Side-chain replacements in a minibinder modelled against a GrpB family protein

The target is a GrpB family protein from Paenibacillus polymyxa.

Target sequence: MNERIHEEQNQKHWPVWATEPVKIVNPDPAWSEQALKIIHQLRELLLPFKVTEIEHIGSTAIPNLSTKPIIDIMAKLESWDRQLLFRNRLREQPGLIQQYDVLKRRLAMENQHDREAYTDAKTDFVQNVLNSGHPKD

Starting binder sequence: SPDDLVYYVVVLVDPEGPQPAVRVLRIKDPEIKEEIFRKVRKLLEEFVEELKREIEEEARRRRGGQ

A model of the two together, with the target as the first chain:
């Protein structure tokens, strides 16, 4: 199982079906609808990894363009180094741990019905921690 | 400076093709990279199967349905 995943991720190129010559087809408005459904599910899945943007890209994202019918989606995630920096700053400043704990408890209570608002408010705290407390280099 | 702090997950989905392709880029930690890859791959495989069912249902309705 894990070896197959590593092999796929280590390939320099996309799978053959993604790069082989394929019939160019007329634009289909369903592509945008399908992309939006995928993006919706991906956003929820990628929240623990600090996703910031998810976009339908490539030729199927361009209206009225005949193309290979491949839906391309790209998601931006925060760097792993920023996650470790966040952890390290909390470890160095016990007051931030308390603030984060209080914030998470409050937001979970206030936003039980609005998961997006809960996530947005947590993201703001994380960004503030990452951007504060260090002089500009 | 903005791009120095971000990683990317890129997916390709062909609704009529084989398995979706997933690439996790710029993440160096192999455990995190593998976790993201596995989760995204599973989600996309389920999405493609649901999409195929919807296409078959629409085709059945056009033929008169049941």
């Amino acid at each position: 199982m894990n070896e197959r995943i590593h092999e796929e991720q280590n390939q320099k190129h996309w799978p053959v079906w993604a790069t082989e010559p394929v019939k160019i087809v007329n634009p289909d408005p369903a592509w945008s609808e399908q992309a939006l459904k995928i993006i919706h599910q991906l956003r929820e899945l990628l929240l623990p990894f600090k996703v910031t943007e998810i976009e339908h890209i490539g030729s199927t994202a361009i209206p009225n363009l005949s193309t290979k019918p491949i839906i391309d989606i790209m998601a931006k995630l925060e760097s792993w180094d920023r996650q470790l920096l966040f952890r390290n700053r909390l470890r160095e400043q016990p007051g931030l741990i308390q603030q984060y704990d209080v914030l998470k408890r409050r937001l979970a209570m206030e936003n039980q019905h609005d998961r997006e608002a809960y996530t947005d408010a947590k993201t703001d705290f994380v960004q503030n921690v990452l951007n504060s407390g260090h002089p500009k280099d | 400076s903005p791009d120095d702090l971000v990683y990317y997950v890129v997916v390709l989905v062909d609704p009529e093709g084989p398995q979706p392709a997933v690439r996790v880029l710029r993440i160096k930690d192999p455990e995190i990279k593998e976790e993201i890859f596995r989760k995204v791959r599973k989600l996309l495989e389920e999405f493609v199967e649901e999409l195929k069912r919807e296409i078959e249902e629409e085709a059945r309705r056009r033929r008169g349905g049941q």

All structures and effects described here come from computation, and none was measured by experiment.

In trial 1, the binder replacement Val11→Ala is predicted to destabilize the complex strongly. Val11, in the binder's first strand, forms a backbone hydrogen bond with target Ile73 and rests its side chain against that residue. With alanine, no reliable binding arrangement emerges, perhaps because this sequence depends on the lost nonpolar contact. The starting design remains the parent.

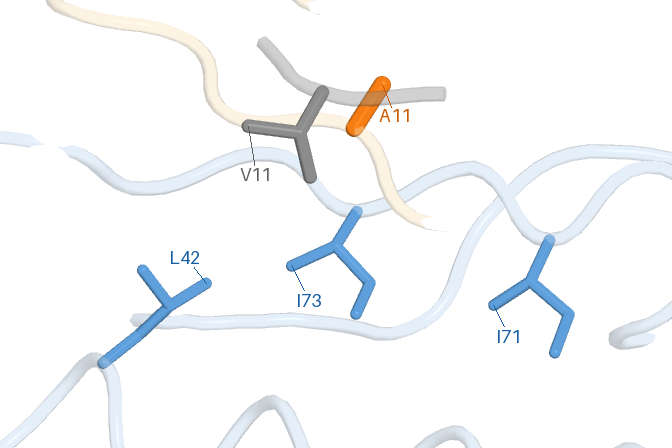
Val11→Ala overlaid on the parent's pose near target Leu42, Ile71 and Ile73, with the old side chain in gray, the new one in orange and target residues in blue. Here and below, any dashes link polar atoms that lie close in one sampled model; the description keeps to bonds found in a majority of the models.

Trial 2 combines Val11→Ala/Leu12→Arg/Phe37→Tyr and is predicted to stabilize the complex. The binder repositions, with Ala11 keeping only the backbone bond to target Ile73. Leu12 lay against target Trp14, Ile70 and Asp72, whereas Arg12 retains Ile70 and forms a salt bridge with Asp72. In the binder's helix, Phe37 touched target Glu8 and Gln9, but Tyr37 has no persistent partner here. The new charge pair is a plausible source of the gain, although it is not tested alone. Evidently the cost of Ala11 depends on its context. This variant becomes the parent.

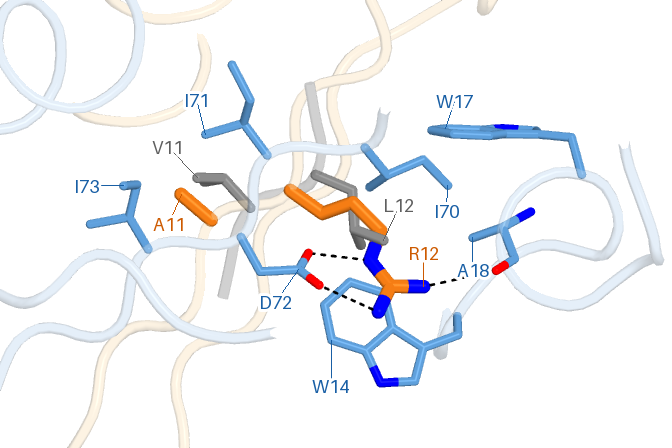
Leu12→Arg and Val11→Ala, with target Trp14, Ile70, Asp72 and Ile73.

Trial 3 introduces Leu5→Phe, which leaves the predicted stability essentially unchanged. Leu5, in the loop before the first strand, touches target Arg82. In an altered pose, the phenyl ring also reaches target Gln83, Phe86 and Val126, and the backbone bonds to Ser79. The contacts do not explain why this broader footprint brings no benefit, and the parent is kept.

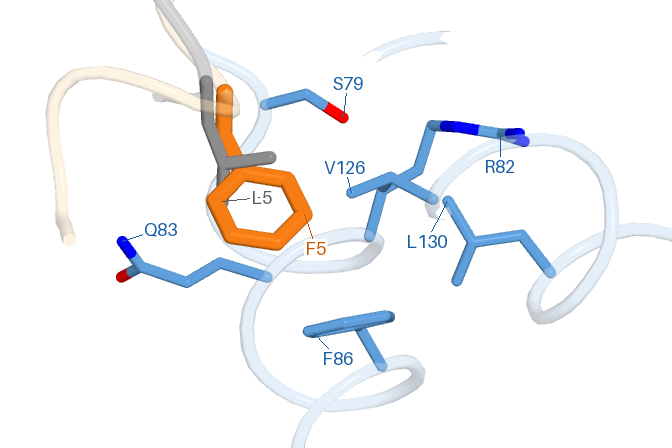
Leu5→Phe, with the old binder overlaid on the new pose, beside target Arg82, Gln83, Phe86 and Val126.

In trial 4, Ala11→Ser is predicted to destabilize the complex severely. Ala11 supplies a backbone bond to target Ile73, while the serine variant cannot be placed with confidence. A hydroxyl group may be poorly accommodated among the nearby target isoleucines, where it would give up water without an obvious partner.

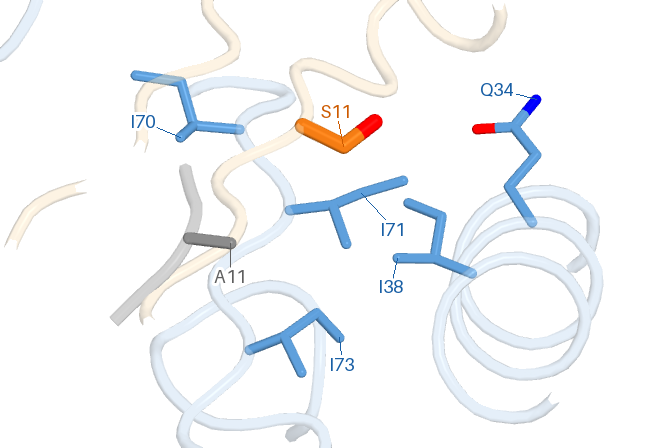
Ala11→Ser overlaid on the parent's pose, near target Ile38, Ile71 and Ile73.

Val22→Leu/Pro30→Gly, in trial 5, is predicted to destabilize the complex greatly. Neither Val22 in the second strand nor Pro30 at the start of the helix has a lasting target contact in the parent, yet the variant lacks a credible docked structure. An effect on the binder's own fold is possible, since valine favors strands and glycine adds flexibility.

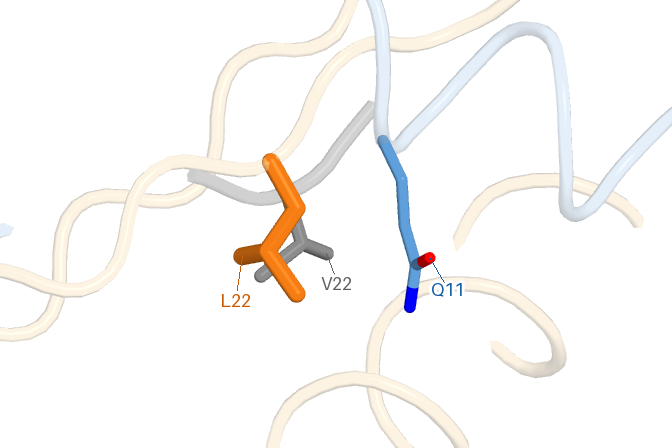
Val22→Leu, with target Gln11.

Trial 6 tests Arg23→Ile, and the prediction is a large destabilization of the complex. Arg23, in the second strand, has no persistent target partner in this parent, and the isoleucine variant yields no dependable pose. The contacts therefore offer no explanation.

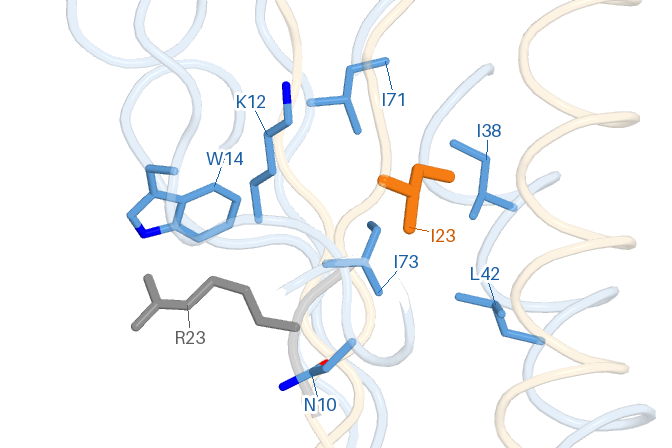
Arg23→Ile overlaid on the parent's pose, with target residues including Asn10, Lys12 and Trp14.

In trial 7, the helix replacements Ile32→Leu/Leu43→Arg are predicted to destabilize the complex strongly. In the parent, Ile32 touches target Leu84, and Leu43 sits against target Gln41, Leu42 and Leu45. The variant's placement is uncertain. A charge probably suits this leucine-rich surface poorly, but the change at position 32 may also contribute.

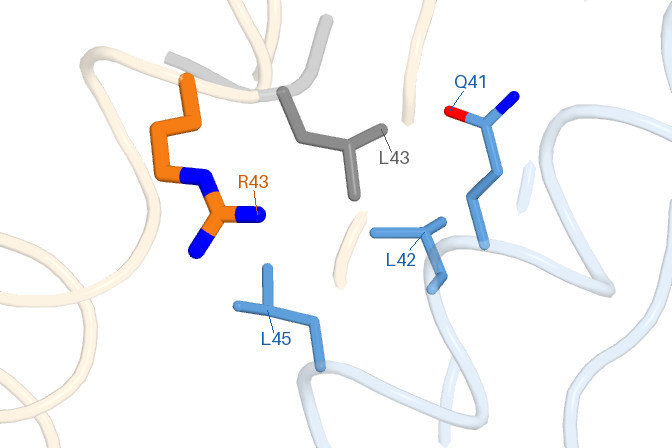
Leu43→Arg overlaid on the parent's pose, facing target Gln41, Leu42 and Leu45.

Trial 8 makes the replacements Tyr7→Glu/Gln19→Arg, which are predicted to stabilize the complex. Glu7 preserves the first strand's backbone bond to target Leu77 but gives up the tyrosine's packing against Leu77 and Ser79. In the loop between the strands, Arg19 grazes target Trp17, where Gln19 had no steady partner. As the binder resettles, its Ile32 gains target Phe49 and its Val9 loses target Leu77. These contacts do not clearly account for the gain, and neither replacement can be credited alone. Both pass into the new parent.

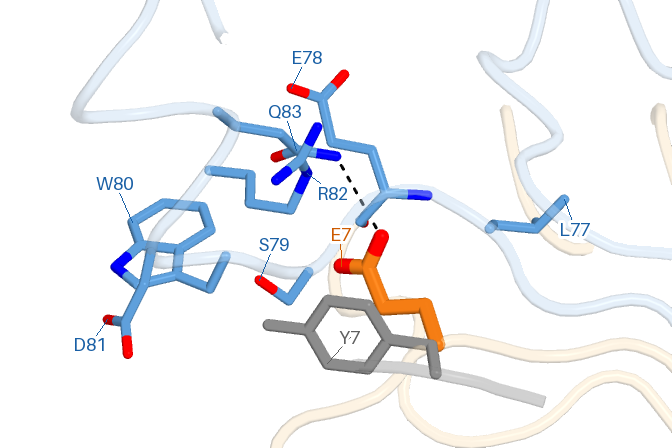
Tyr7→Glu, with target residues including Leu77, Ser79 and Arg82.

With Val13→Pro, trial 9 is predicted to destabilize the complex sharply. Val13, at the end of the first strand, contacts target Ile38 and makes a backbone hydrogen bond with target Ile71. No convincing pose is found for the variant. Proline has no amide hydrogen and restricts the backbone, so it probably disrupts the strand pairing.

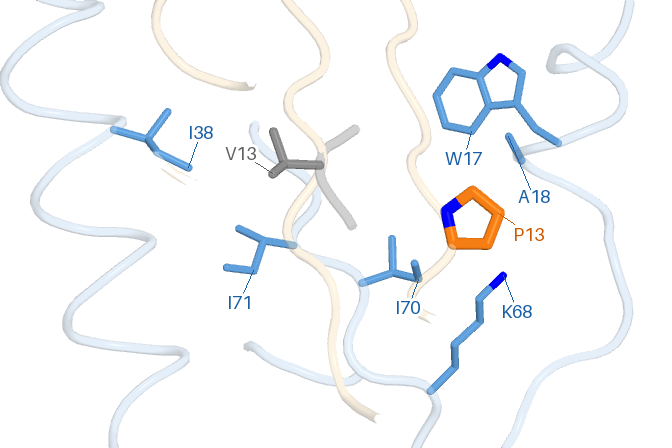
Val13→Pro overlaid on the parent's pose, near target Ile38, Ile70 and Ile71.

In trial 10, Tyr8→Asp/Glu35→Asp/Leu44→Val is predicted to destabilize the complex heavily. Tyr8 in the first strand loses target Met74, while in the helix Glu35 loses target Phe49 and Leu44 its faint contact with target Ile38. The binder also moves, and its Val6, Arg12 and Val13 lose packing against target Lys76, Asp72 and Ile38, respectively. All the new side chains are shorter, so a cumulative loss of packing is a reasonable interpretation.

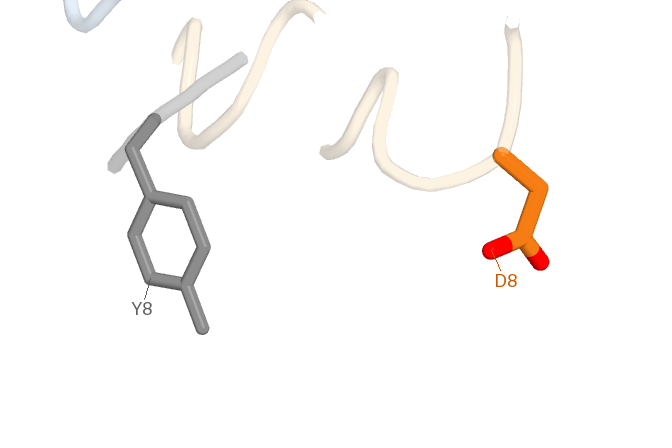
Tyr8→Asp, with the old binder overlaid on the new pose and no target residue near enough to be drawn.

Trial 11, Leu43→Asn, is predicted to destabilize the complex. Leucine spans target Gln41, Leu42 and Leu45, whereas asparagine keeps only Leu45. The binder adjusts, gaining contacts from its Glu7 to target Ser79 and its Phe47 to target Gln41, but separating its Glu35 from target Phe49. Together with trial 7, this suggests that position 43 needs a nonpolar side chain.

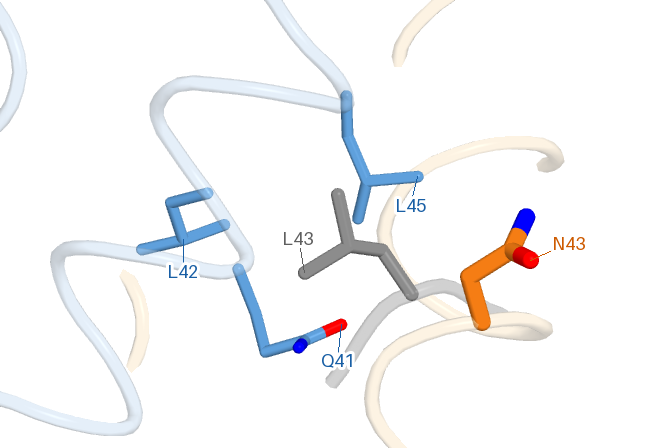
Leu43→Asn, with target Gln41, Leu42 and Leu45.

For Arg12→Ile in trial 12, the prediction is that the complex is destabilized. In this parent, Arg12 lies along target Trp14, Ile70 and Asp72 and forms a salt bridge with Asp72. Isoleucine only brushes target Ile70, Ile71 and Asp72 in a displaced pose. Arginine's reach and positive charge both appear useful here.

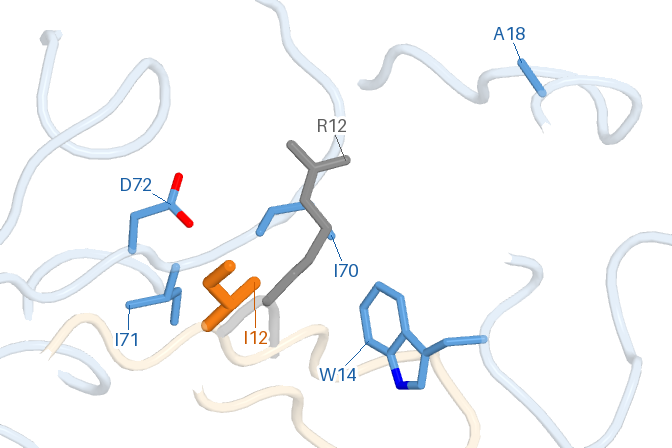
Arg12→Ile, with target Trp14, Ile70, Ile71 and Asp72.

Trial 13 pairs Arg12→Glu/Lys39→Val and is predicted to destabilize the complex severely. The parent's Arg12 bridges to target Asp72 and its Lys39, in the helix, leans on target Leu45, but the variant has no well-defined binding mode. Glutamate would be expected to repel Asp72. Valine is shorter than lysine and less suited to a helix, so it may add to the penalty.

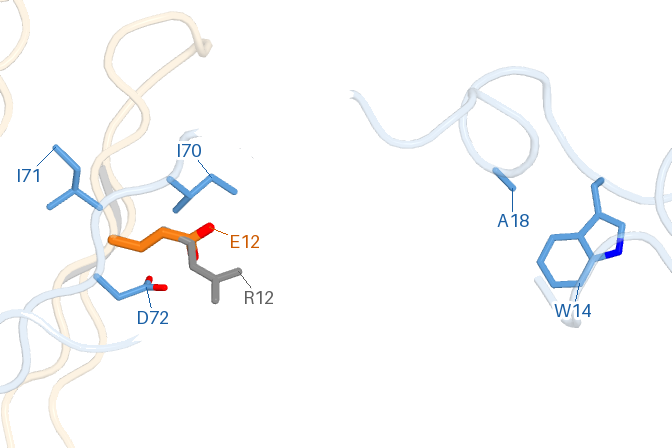
Arg12→Glu, with target Trp14, Ile70 and Asp72.

In trial 14, Glu7→Met/Ile27→Trp/Glu34→Leu is predicted to destabilize the complex strongly. Met7 keeps the backbone bond to target Leu77 and adds side-chain contact with it. Loop residue 27 exchanges a marginal contact with target Leu77 for packing against Ser79, and binder Tyr8 gains target Lys76. In the helix, Leu34 loses the glutamate's light contacts with target Ile5 and Gln9. These changes do not explain so large a loss, though the removal of acidic groups may matter.

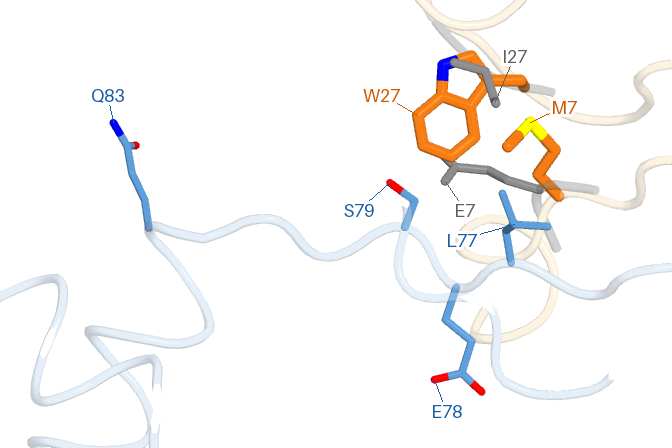
Glu7→Met and Ile27→Trp, with target Leu77, Glu78, Ser79 and Gln83.

Glu35→Asp is tested alone in trial 15 and is predicted to destabilize the complex. Glu35 rests against target Phe49, which Asp35 no longer contacts steadily. Because the charge is conserved, the likely causes are the shorter reach and aspartate's weaker preference for a helix. This replacement may account for part of the loss in trial 10.

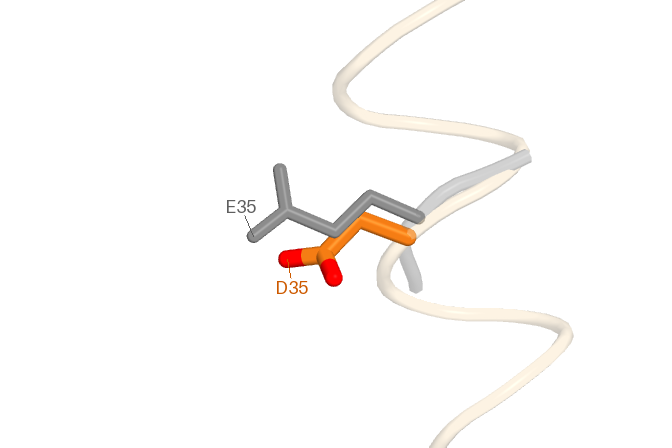
Glu35→Asp, with the old binder overlaid on the new pose and no target residue within drawing range.

Trial 16 applies Ala11→Val/Glu35→Leu, a combination predicted to destabilize the complex. Val11 keeps the backbone bond to target Ile73 and restores side-chain contact with it, and Leu35 touches target Phe49 as the glutamate did. The contacts leave the loss unexplained, and it cannot be assigned to either replacement.

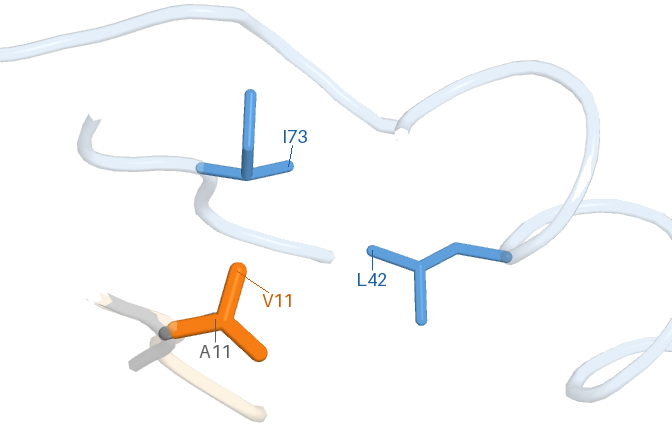
Ala11→Val, with the old binder overlaid on the new pose, beside target Leu42 and Ile73.

In trial 17, Asp14→Leu is predicted to stabilize the complex. Asp14, in the loop after the first strand, touches target Ile70, while leucine contacts both Ile70 and Ala18. A nonpolar side chain probably suits this patch better than a carboxylate that must shed water to approach it. The binder's second strand also engages target Glu8, through packing by Ala21 and hydrogen bonds from Val22 and Arg23. This variant becomes the parent.

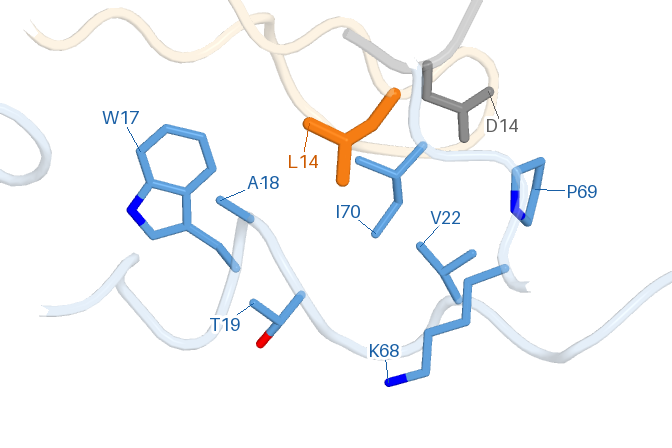
Asp14→Leu, with target residues including Trp17, Ala18 and Ile70.

Trial 18 examines Tyr37→His, which is predicted to destabilize the complex greatly. In the current parent, Tyr37 lies against target His6 and Glu8 and hydrogen bonds to Glu8, whereas histidine holds no lasting contact. Binder Ala21 and Val22 also lose Glu8, and a salt bridge that the parent makes between binder Glu7 and target Arg82 disappears. The longer phenol side chain may help hold the target's N-terminal segment against the binder.

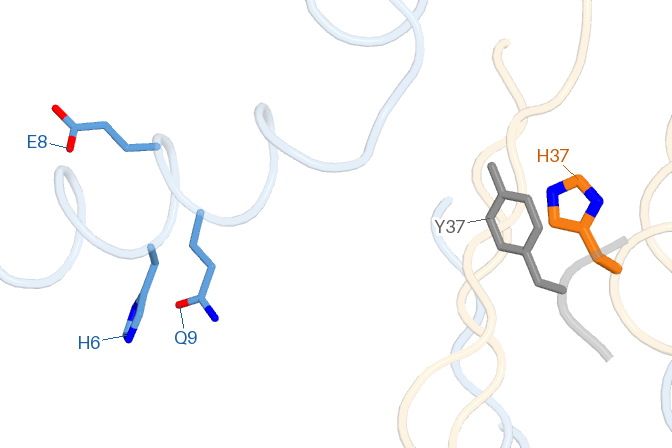
Tyr37→His, with target His6, Glu8 and Gln9.

In trial 19, Glu7→Met/Arg26→Phe/Lys39→Val is predicted to destabilize the complex severely. Besides pairing with target Leu77, the parent's Glu7 forms the salt bridge to Arg82 and a hydrogen bond to Gln127. The backbone of loop residue Arg26 also bonds to target Gln127, and Lys39 contacts target Leu45. The variant cannot be docked reliably. Methionine cannot reproduce the salt bridge, which may contribute, but the individual effects are unresolved.

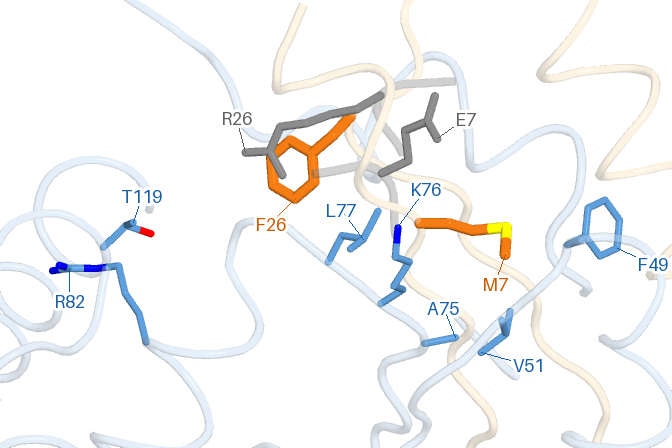
Glu7→Met and Arg26→Phe, with target residues including Phe49, Leu77 and Arg82.

The best design is the variant from trial 17, which carries Tyr7→Glu/Val11→Ala/Leu12→Arg/Asp14→Leu/Gln19→Arg/Phe37→Tyr. Its interface is modelled with confidence, and it is predicted to form a much more stable complex than the starting design.

Final binder sequence: SPDDLVEYVVARVLPEGPRPAVRVLRIKDPEIKEEIYRKVRKLLEEFVEELKREIEEEARRRRGGQ

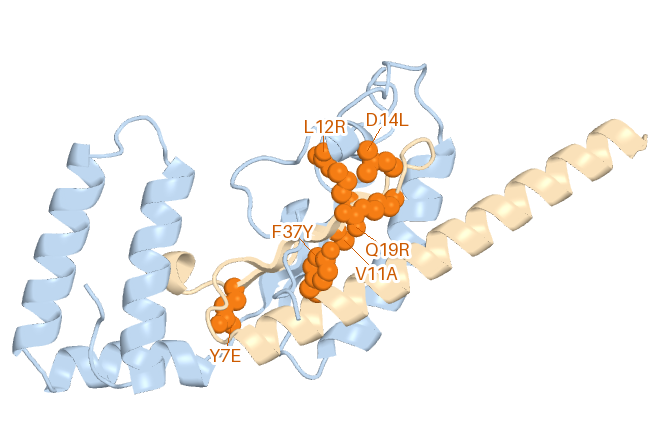
The final complex, with the target in pale blue, the binder in pale orange and side chains that differ from the start as orange spheres.

The predictions favor a binder that pairs a strand with the target's own, through backbone bonds from binder positions 7, 9, 11 and 13 to target Leu77, Ala75, Ile73 and Ile71. Along and just beyond this strand, they favor a long, positive side chain at 12 for target Asp72 and a nonpolar one at 14 for target Ala18 and Ile70. Glutamate at 7 complements target Arg82, although its benefit is never isolated. Alanine serves at 11 in the company of Arg12 and Tyr37, but not in the starting sequence.

On the binder's helix, the predictions favor leucine at 43 against target Leu42 and Leu45, glutamate at 35 reaching target Phe49, and tyrosine at 37 bonding to target Glu8. In the final model, Glu8 also forms salt bridges with binder Arg19 and Arg41. The predictions disfavor proline at 13, serine at 11, isoleucine at 12 or 23, aspartate at 35, histidine at 37 and asparagine at 43, and probably also a negative charge at 12 or a positive one at 43. Added nonpolar contact brings no predicted gain in trials 3, 14 and 16, so this target appears to reward side chains matched to the local charge and shape more than greater bulk.